# Editing a minibinder against MIZU-KUSSEI 1

The starting design is a 64-residue helical minibinder that lays its second and third helices across the strands of its target, the plant protein MIZU-KUSSEI 1.

Target sequence, possibly a single domain: MITDHATIITLFGTRRGRITLAIQENPHSIPFFMIELPILSSTFYKEMSCDILRVALESETKTHKKKVMEEFVWAIYCNGRKVGYSIRRTQMSDDEVHVMQMLHGVSMGAGVLPPSPSDHHYHQQSRRDHRNDGGGDEKVEKDDGDQFTYLRARFERVVGSKDSEALYMINPDYSEGPELSIFFVRGSFK

Starting binder: SIKEKLKARARYLVEVKGMSYDSAAVWGTLSISDFMRRNGLTEFTMKELFIIASEYMKKYKEAQ

On binder helix 2, V26 and L30 cover target F183, W27 rests against target A56, Y77 and G80, and S33 and D34 make polar contacts with target R54. On helix 3, M46 also lies against target R54, K47 pairs with target E156, and F50 spreads over a patch around target V158 and A166.

All structures and outcomes here are computed predictions and may not reflect real binding. Each mutant is built from, and compared with, the best design so far, called the reference.

## 1. G18D, R37K and M46F

Q: Is binding preserved in the G18D, R37K, M46F mutant?

A: No, it is predicted to fall sharply. The new F46 keeps methionine's contacts with target R54, Y168 and F183 and adds target S181. Binder K37 still leans on target I52, while loop position 18 remains peripheral. These contacts do not explain the loss, and no edit can be singled out.

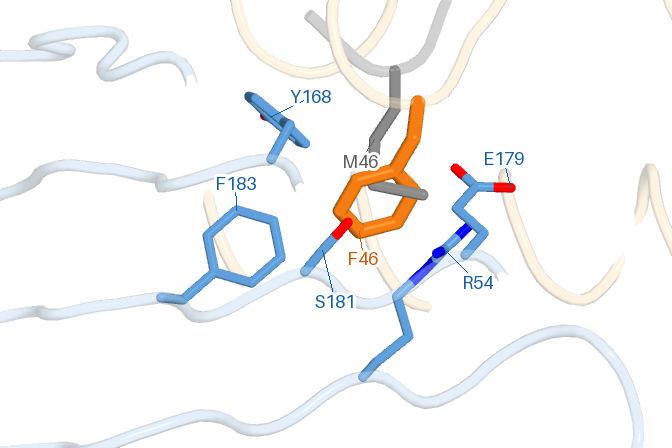
M46F beside target R54, Y168, S181 and F183, with the old side chain gray, the new one orange and target residues blue. Dashes in these pictures mark polar contacts in a single prediction; only those that persist from model to model count as bonds in the text.

## 2. F50L

Q: Suppose we swap in F50L. Is that an upgrade?

A: No, it is modelled as a large downgrade. Binder F50 touches target V158, G160, S164, E165, A166 and F183, but with leucine the binder cannot be placed reliably. A broad, flat ring probably covers this stretch of mostly small residues better than a branched side chain can.

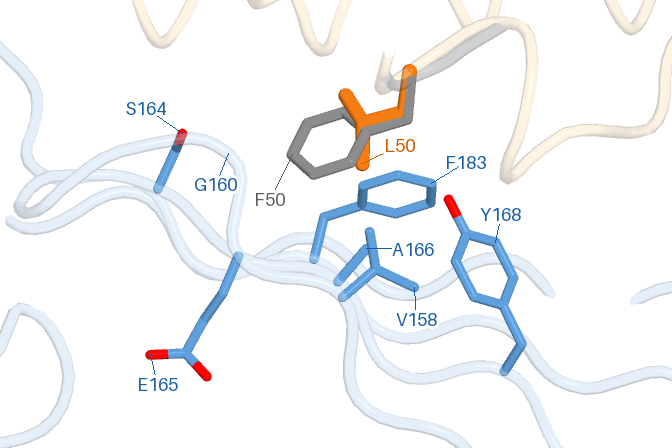
F50L laid onto the reference pose, near target V158, G160, A166 and F183.

## 3. M19T, S20D and K47Y

Q: Is the M19T, S20D, K47Y mutant predicted to bind more strongly?

A: No, far more weakly. In the reference, binder M19 grazes the target's tail, S20 shares a backbone hydrogen bond with target S188, and K47 forms a salt bridge with target E156. The mutant has no dependable pose. Tyrosine cannot supply lysine's charge, which may contribute, but the loop edits could matter too.

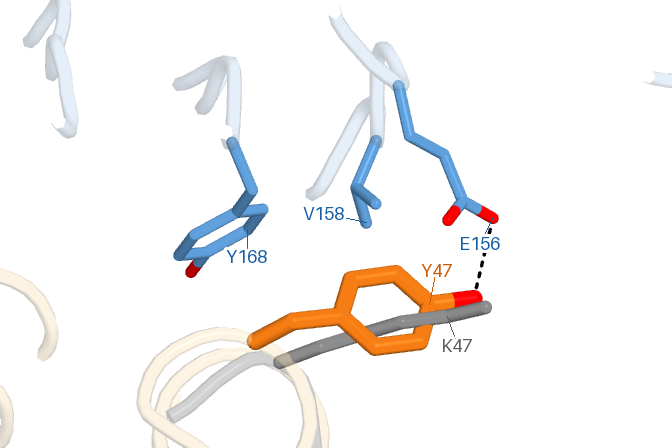
K47Y with target E156, V158 and Y168.

## 4. W27Y

Q: Would the W27Y mutant bind more weakly than the reference, or more strongly?

A: More weakly, the prediction says. Tryptophan sits against target A56, Y77 and G80, whereas tyrosine only brushes target A56, E58 and Y77. A ring tipped with a polar hydroxyl may settle less well on this largely nonpolar spot.

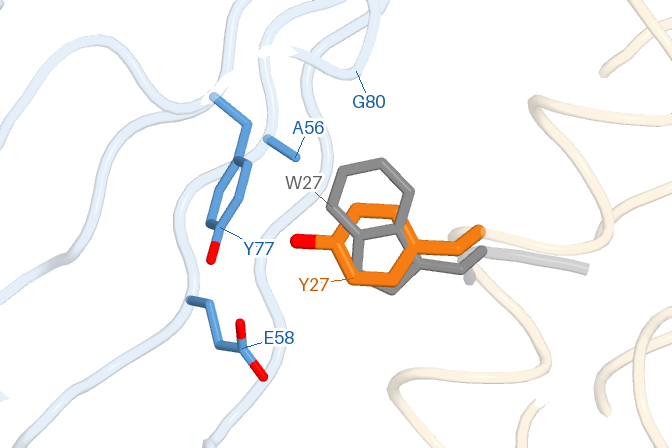
W27Y with target A56, E58, Y77 and G80.

## 5. K17R, R37M and F50V

Q: Does binding hold up with K17R, R37M and F50V?

A: No, predicted binding is greatly reduced. No convincing placement emerges for this mutant. In the reference, binder K17 only skims target F189 and R37 touches target I52, while F50 is broadly engaged. Given mutant 2, losing that ring is a plausible cause, though the valine is not tested alone.

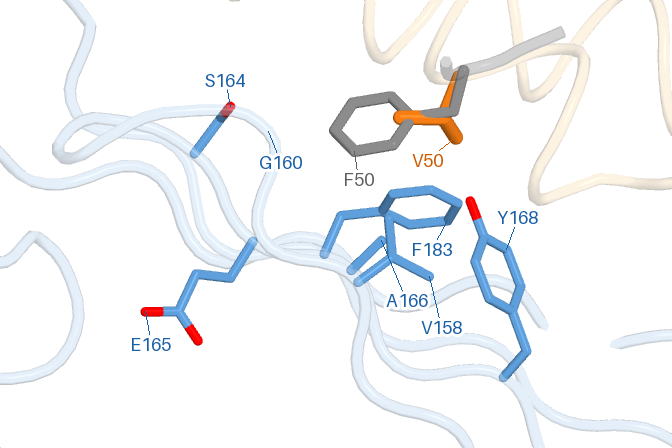
F50V with target V158, G160, A166 and F183.

## 6. S23K

Q: Would swapping in S23K be an upgrade?

A: No, it is predicted to be a wash. On helix 2, serine's hydrogen bond to target E58 gives way to a salt bridge and some packing with the same residue. The cost of ordering a long lysine and stripping away its water may cancel the gain. The starting design remains the reference.

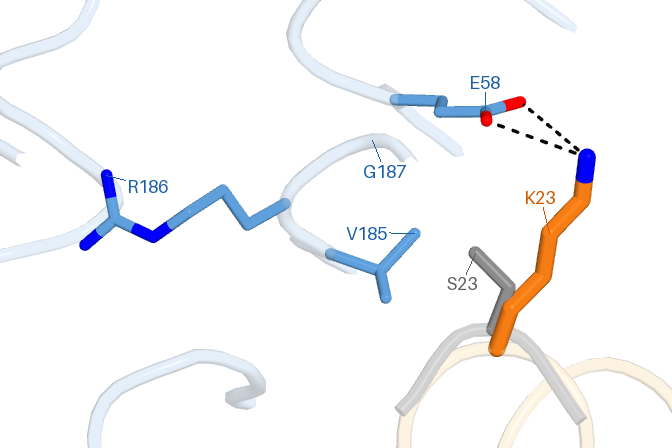
S23K with target E58, V185, R186 and G187.

## 7. S33D

Q: Is the S33D mutant predicted to bind more strongly?

A: Yes, it appears to. The serine on helix 2 hydrogen-bonds to target R54, and aspartate turns that contact into a salt bridge. A short, negatively charged side chain likely complements the arginine with little flexibility to lose.

S33D is carried forward. In this new reference, binder R37 also pairs with target E179, and S20 lies only loosely against the target's tail.

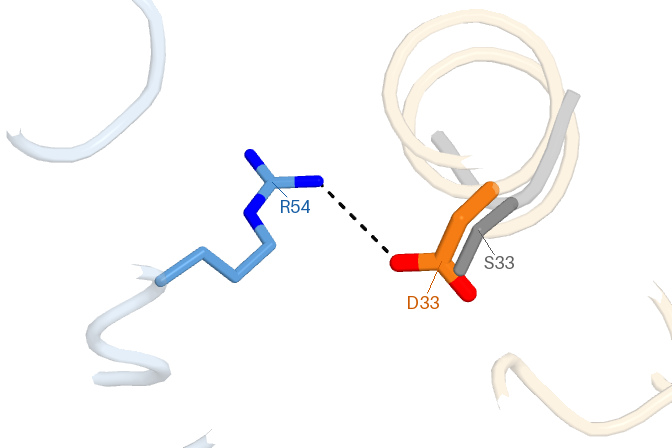
S33D beside target R54.

## 8. W27Y, D33P and M57L

Q: Would W27Y, D33P and M57L together make binding weaker or stronger?

A: Much weaker, by the prediction. Proline gives up the salt bridge to target R54 and may distort helix 2. Binder Y27 hydrogen-bonds to target E58 here, though that edit was unfavorable alone, and position 57 has no lasting contact either way. The binder's loop gains contacts with the target's tail, while its S54 leaves target G160. Both helix 2 edits are reasonable suspects.

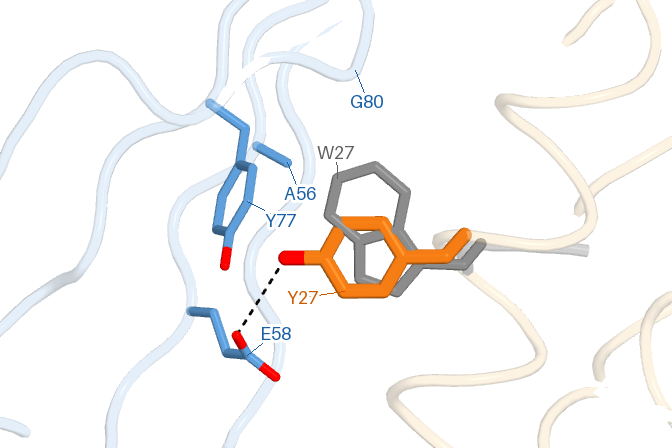
W27Y among target A56, E58, Y77 and G80.

## 9. S20R, D22L and M46H

Q: Is binding preserved with S20R, D22L and M46H?

A: No, a steep drop is expected. Leucine removes binder D22's hydrogen bond to target S161, and binder R20 finds no stable partner. Histidine keeps methionine's neighbors and adds a hydrogen bond to target Y168. The whole binder shifts, pulling its V26 off target F183 and V185 and its W27 off target A56. That lost packing may underlie the result, whichever edit triggers it.

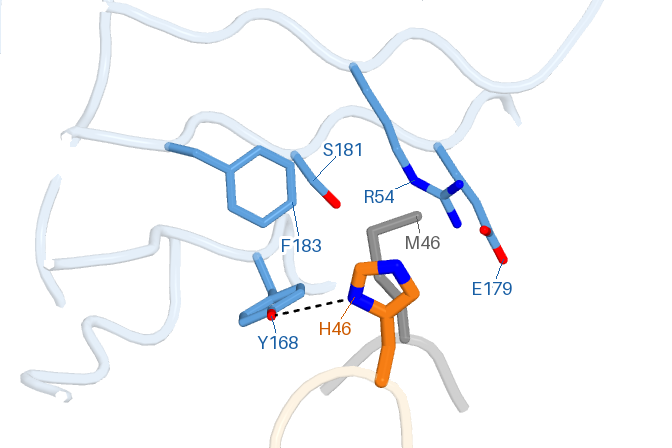
M46H with target R54, Y168 and F183.

## 10. K47M

Q: Suppose K47M goes in. Is that a step up?

A: No, it is a predicted step down. Methionine keeps contact with target V158 and Y168 and reaches target A166 and F183, but the salt bridge to target E156 disappears. Neighboring binder M46 also loses touch with target Y168. The added nonpolar contact apparently cannot repay these losses.

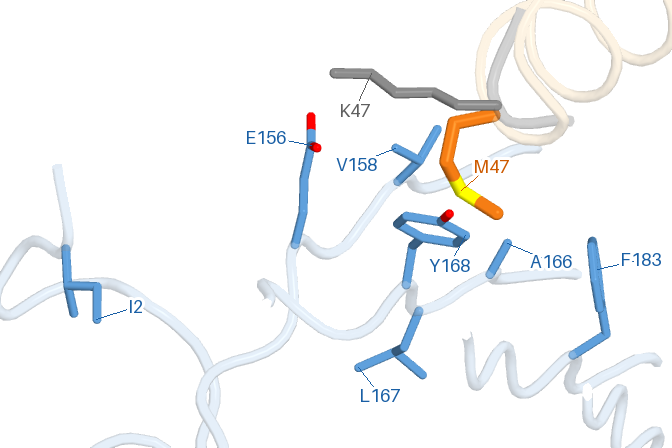
K47M with target E156, V158, A166, Y168 and F183.

## 11. E15D, S20L and W27E

Q: Is stronger binding predicted for E15D, S20L and W27E?

A: No, it looks far weaker. The mutant yields no trustworthy pose. Binder E15 and S20 make little or no contact in the reference, so suspicion falls on placing a charged glutamate where tryptophan meets target A56, Y77 and G80. The combination cannot confirm this.

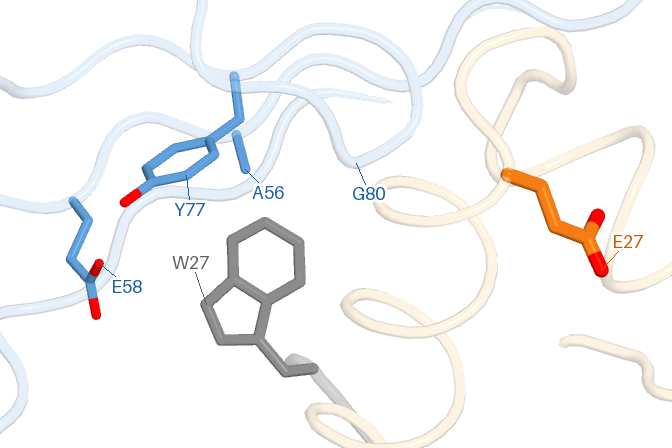
W27E laid onto the reference pose, near target A56, E58, Y77 and G80.

## 12. S20Y, R37W and S54T

Q: Would the S20Y, R37W, S54T mutant be weaker or stronger than the reference?

A: Far weaker, as modelled. Binder Y20 gains a backbone hydrogen bond to target S188 and lies along target F189 and K190, while T54 keeps serine's contact with target G160. However, W37 cannot form arginine's salt bridge to target E179, and binder F50 loses target E165. Those losses may outweigh the extra contact at the tail.

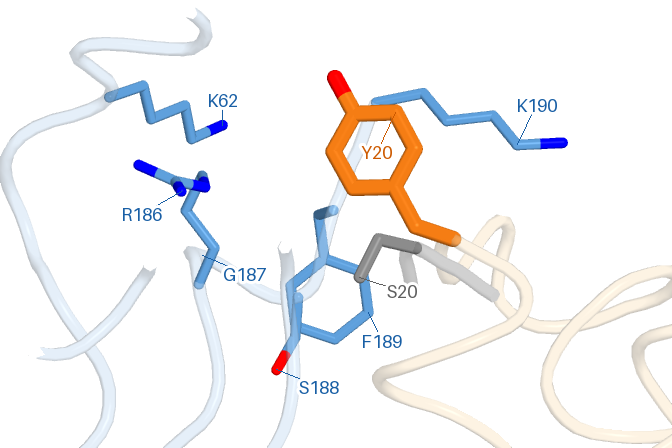
S20Y with target S188, F189 and K190.

## 13. K47V

Q: Does the K47V mutant preserve binding?

A: No, computed binding is reduced. Valine still touches target V158 and Y168 but cannot pair with target E156, and binder R37 loses its bridge to target E179 as well. Together with K47M, this suggests that position 47 benefits from a positive charge.

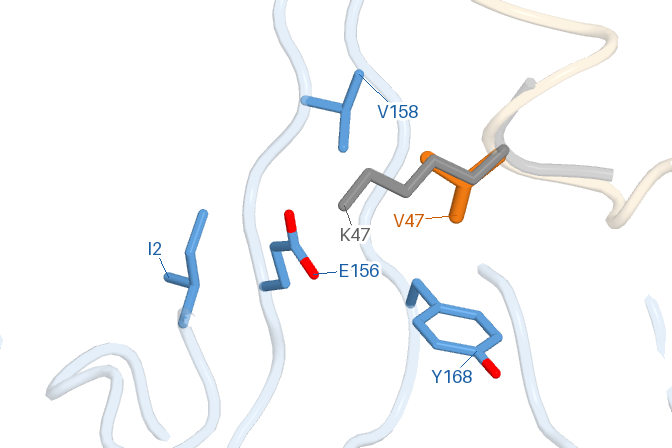
K47V with target E156, V158 and Y168.

## 14. R37E

Q: Suppose we introduce R37E. Is that an upgrade?

A: No, it is a major predicted downgrade. Binder R37 sits close to the like-charged target R54, but it also lies against target I52 and pairs with target E179. Glutamate hardly reaches the isoleucine, loses the salt bridge and gains none with target R54. Repulsion from target E179 may add to the cost.

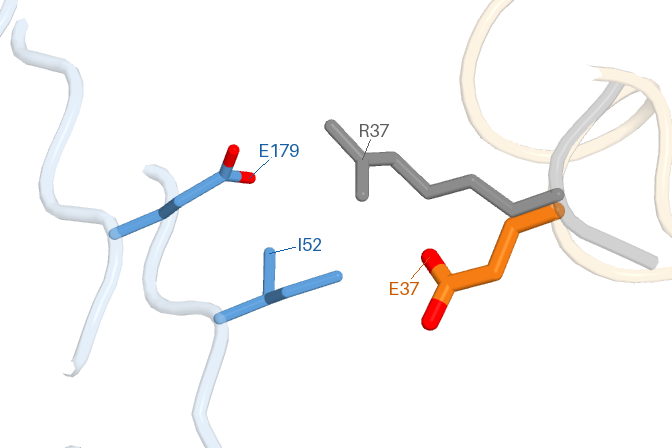
R37E with target I52 and E179.

## 15. A25V, W27F and M46E

Q: Is the A25V, W27F, M46E mutant predicted to bind more strongly?

A: Yes, it appears stronger. Binder E46 forms a salt bridge with target R54 and a hydrogen bond with target S181, while staying against target Y168 and F183. Binder F27 holds on to target A56 and Y77, though not G80, and V25 makes no consistent contact. Binder S20 also gains a hydrogen bond to the backbone of target R186. The new charge pair is an appealing explanation, but no edit is isolated. All three are carried forward.

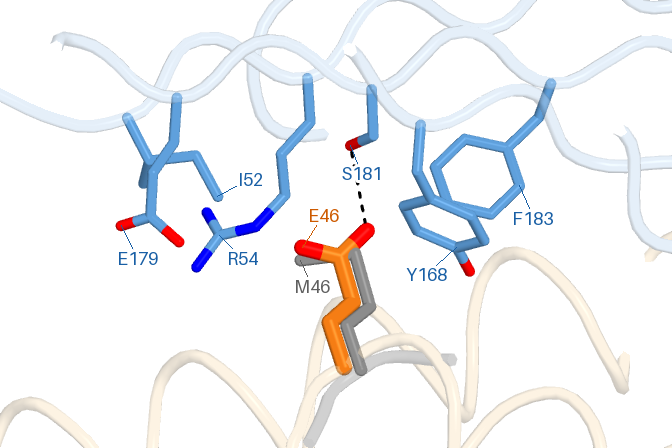
M46E with target R54, Y168, S181 and F183.

## What this target wants

The best design carries A25V, W27F, S33D and M46E. It has a confidently modelled interface and is predicted to bind far better than the start.

Final binder: SIKEKLKARARYLVEVKGMSYDSAVVFGTLSIDDFMRRNGLTEFTEKELFIIASEYMKKYKEAQ

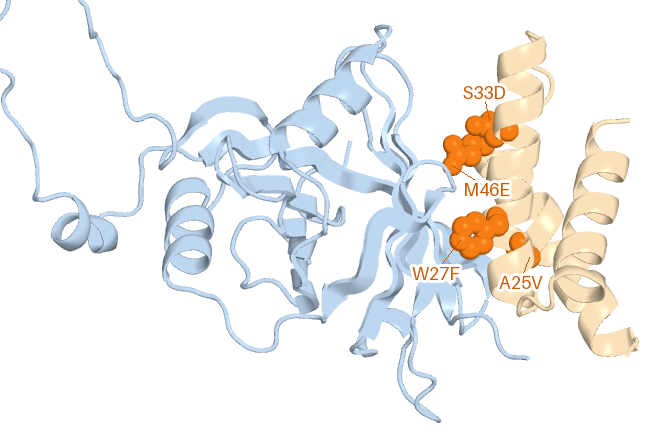
The final complex, with the target pale blue, the binder pale orange and side chains that differ from the start as orange spheres.

The predictions favor charges matched to their local partners. Binder D33 and E46 both engage target R54, with the clearer evidence for D33. Binder R37 and K47 are best kept positive, facing target E179 and E156 respectively.

They also favor aromatic and nonpolar packing across the strands: phenylalanine at binder position 50, phenylalanine or tryptophan at 27, and the unedited V26 and L30 over target F183.

The modelled results argue against shrinking binder F50 to an aliphatic residue, putting tyrosine at 27, making 47 nonpolar or reversing the charge at 37. Proline at 33 and glutamate at 27 look risky too, though both appear only in combinations. Extra contacts with the target's tail do not rescue the mutants that give up a salt bridge.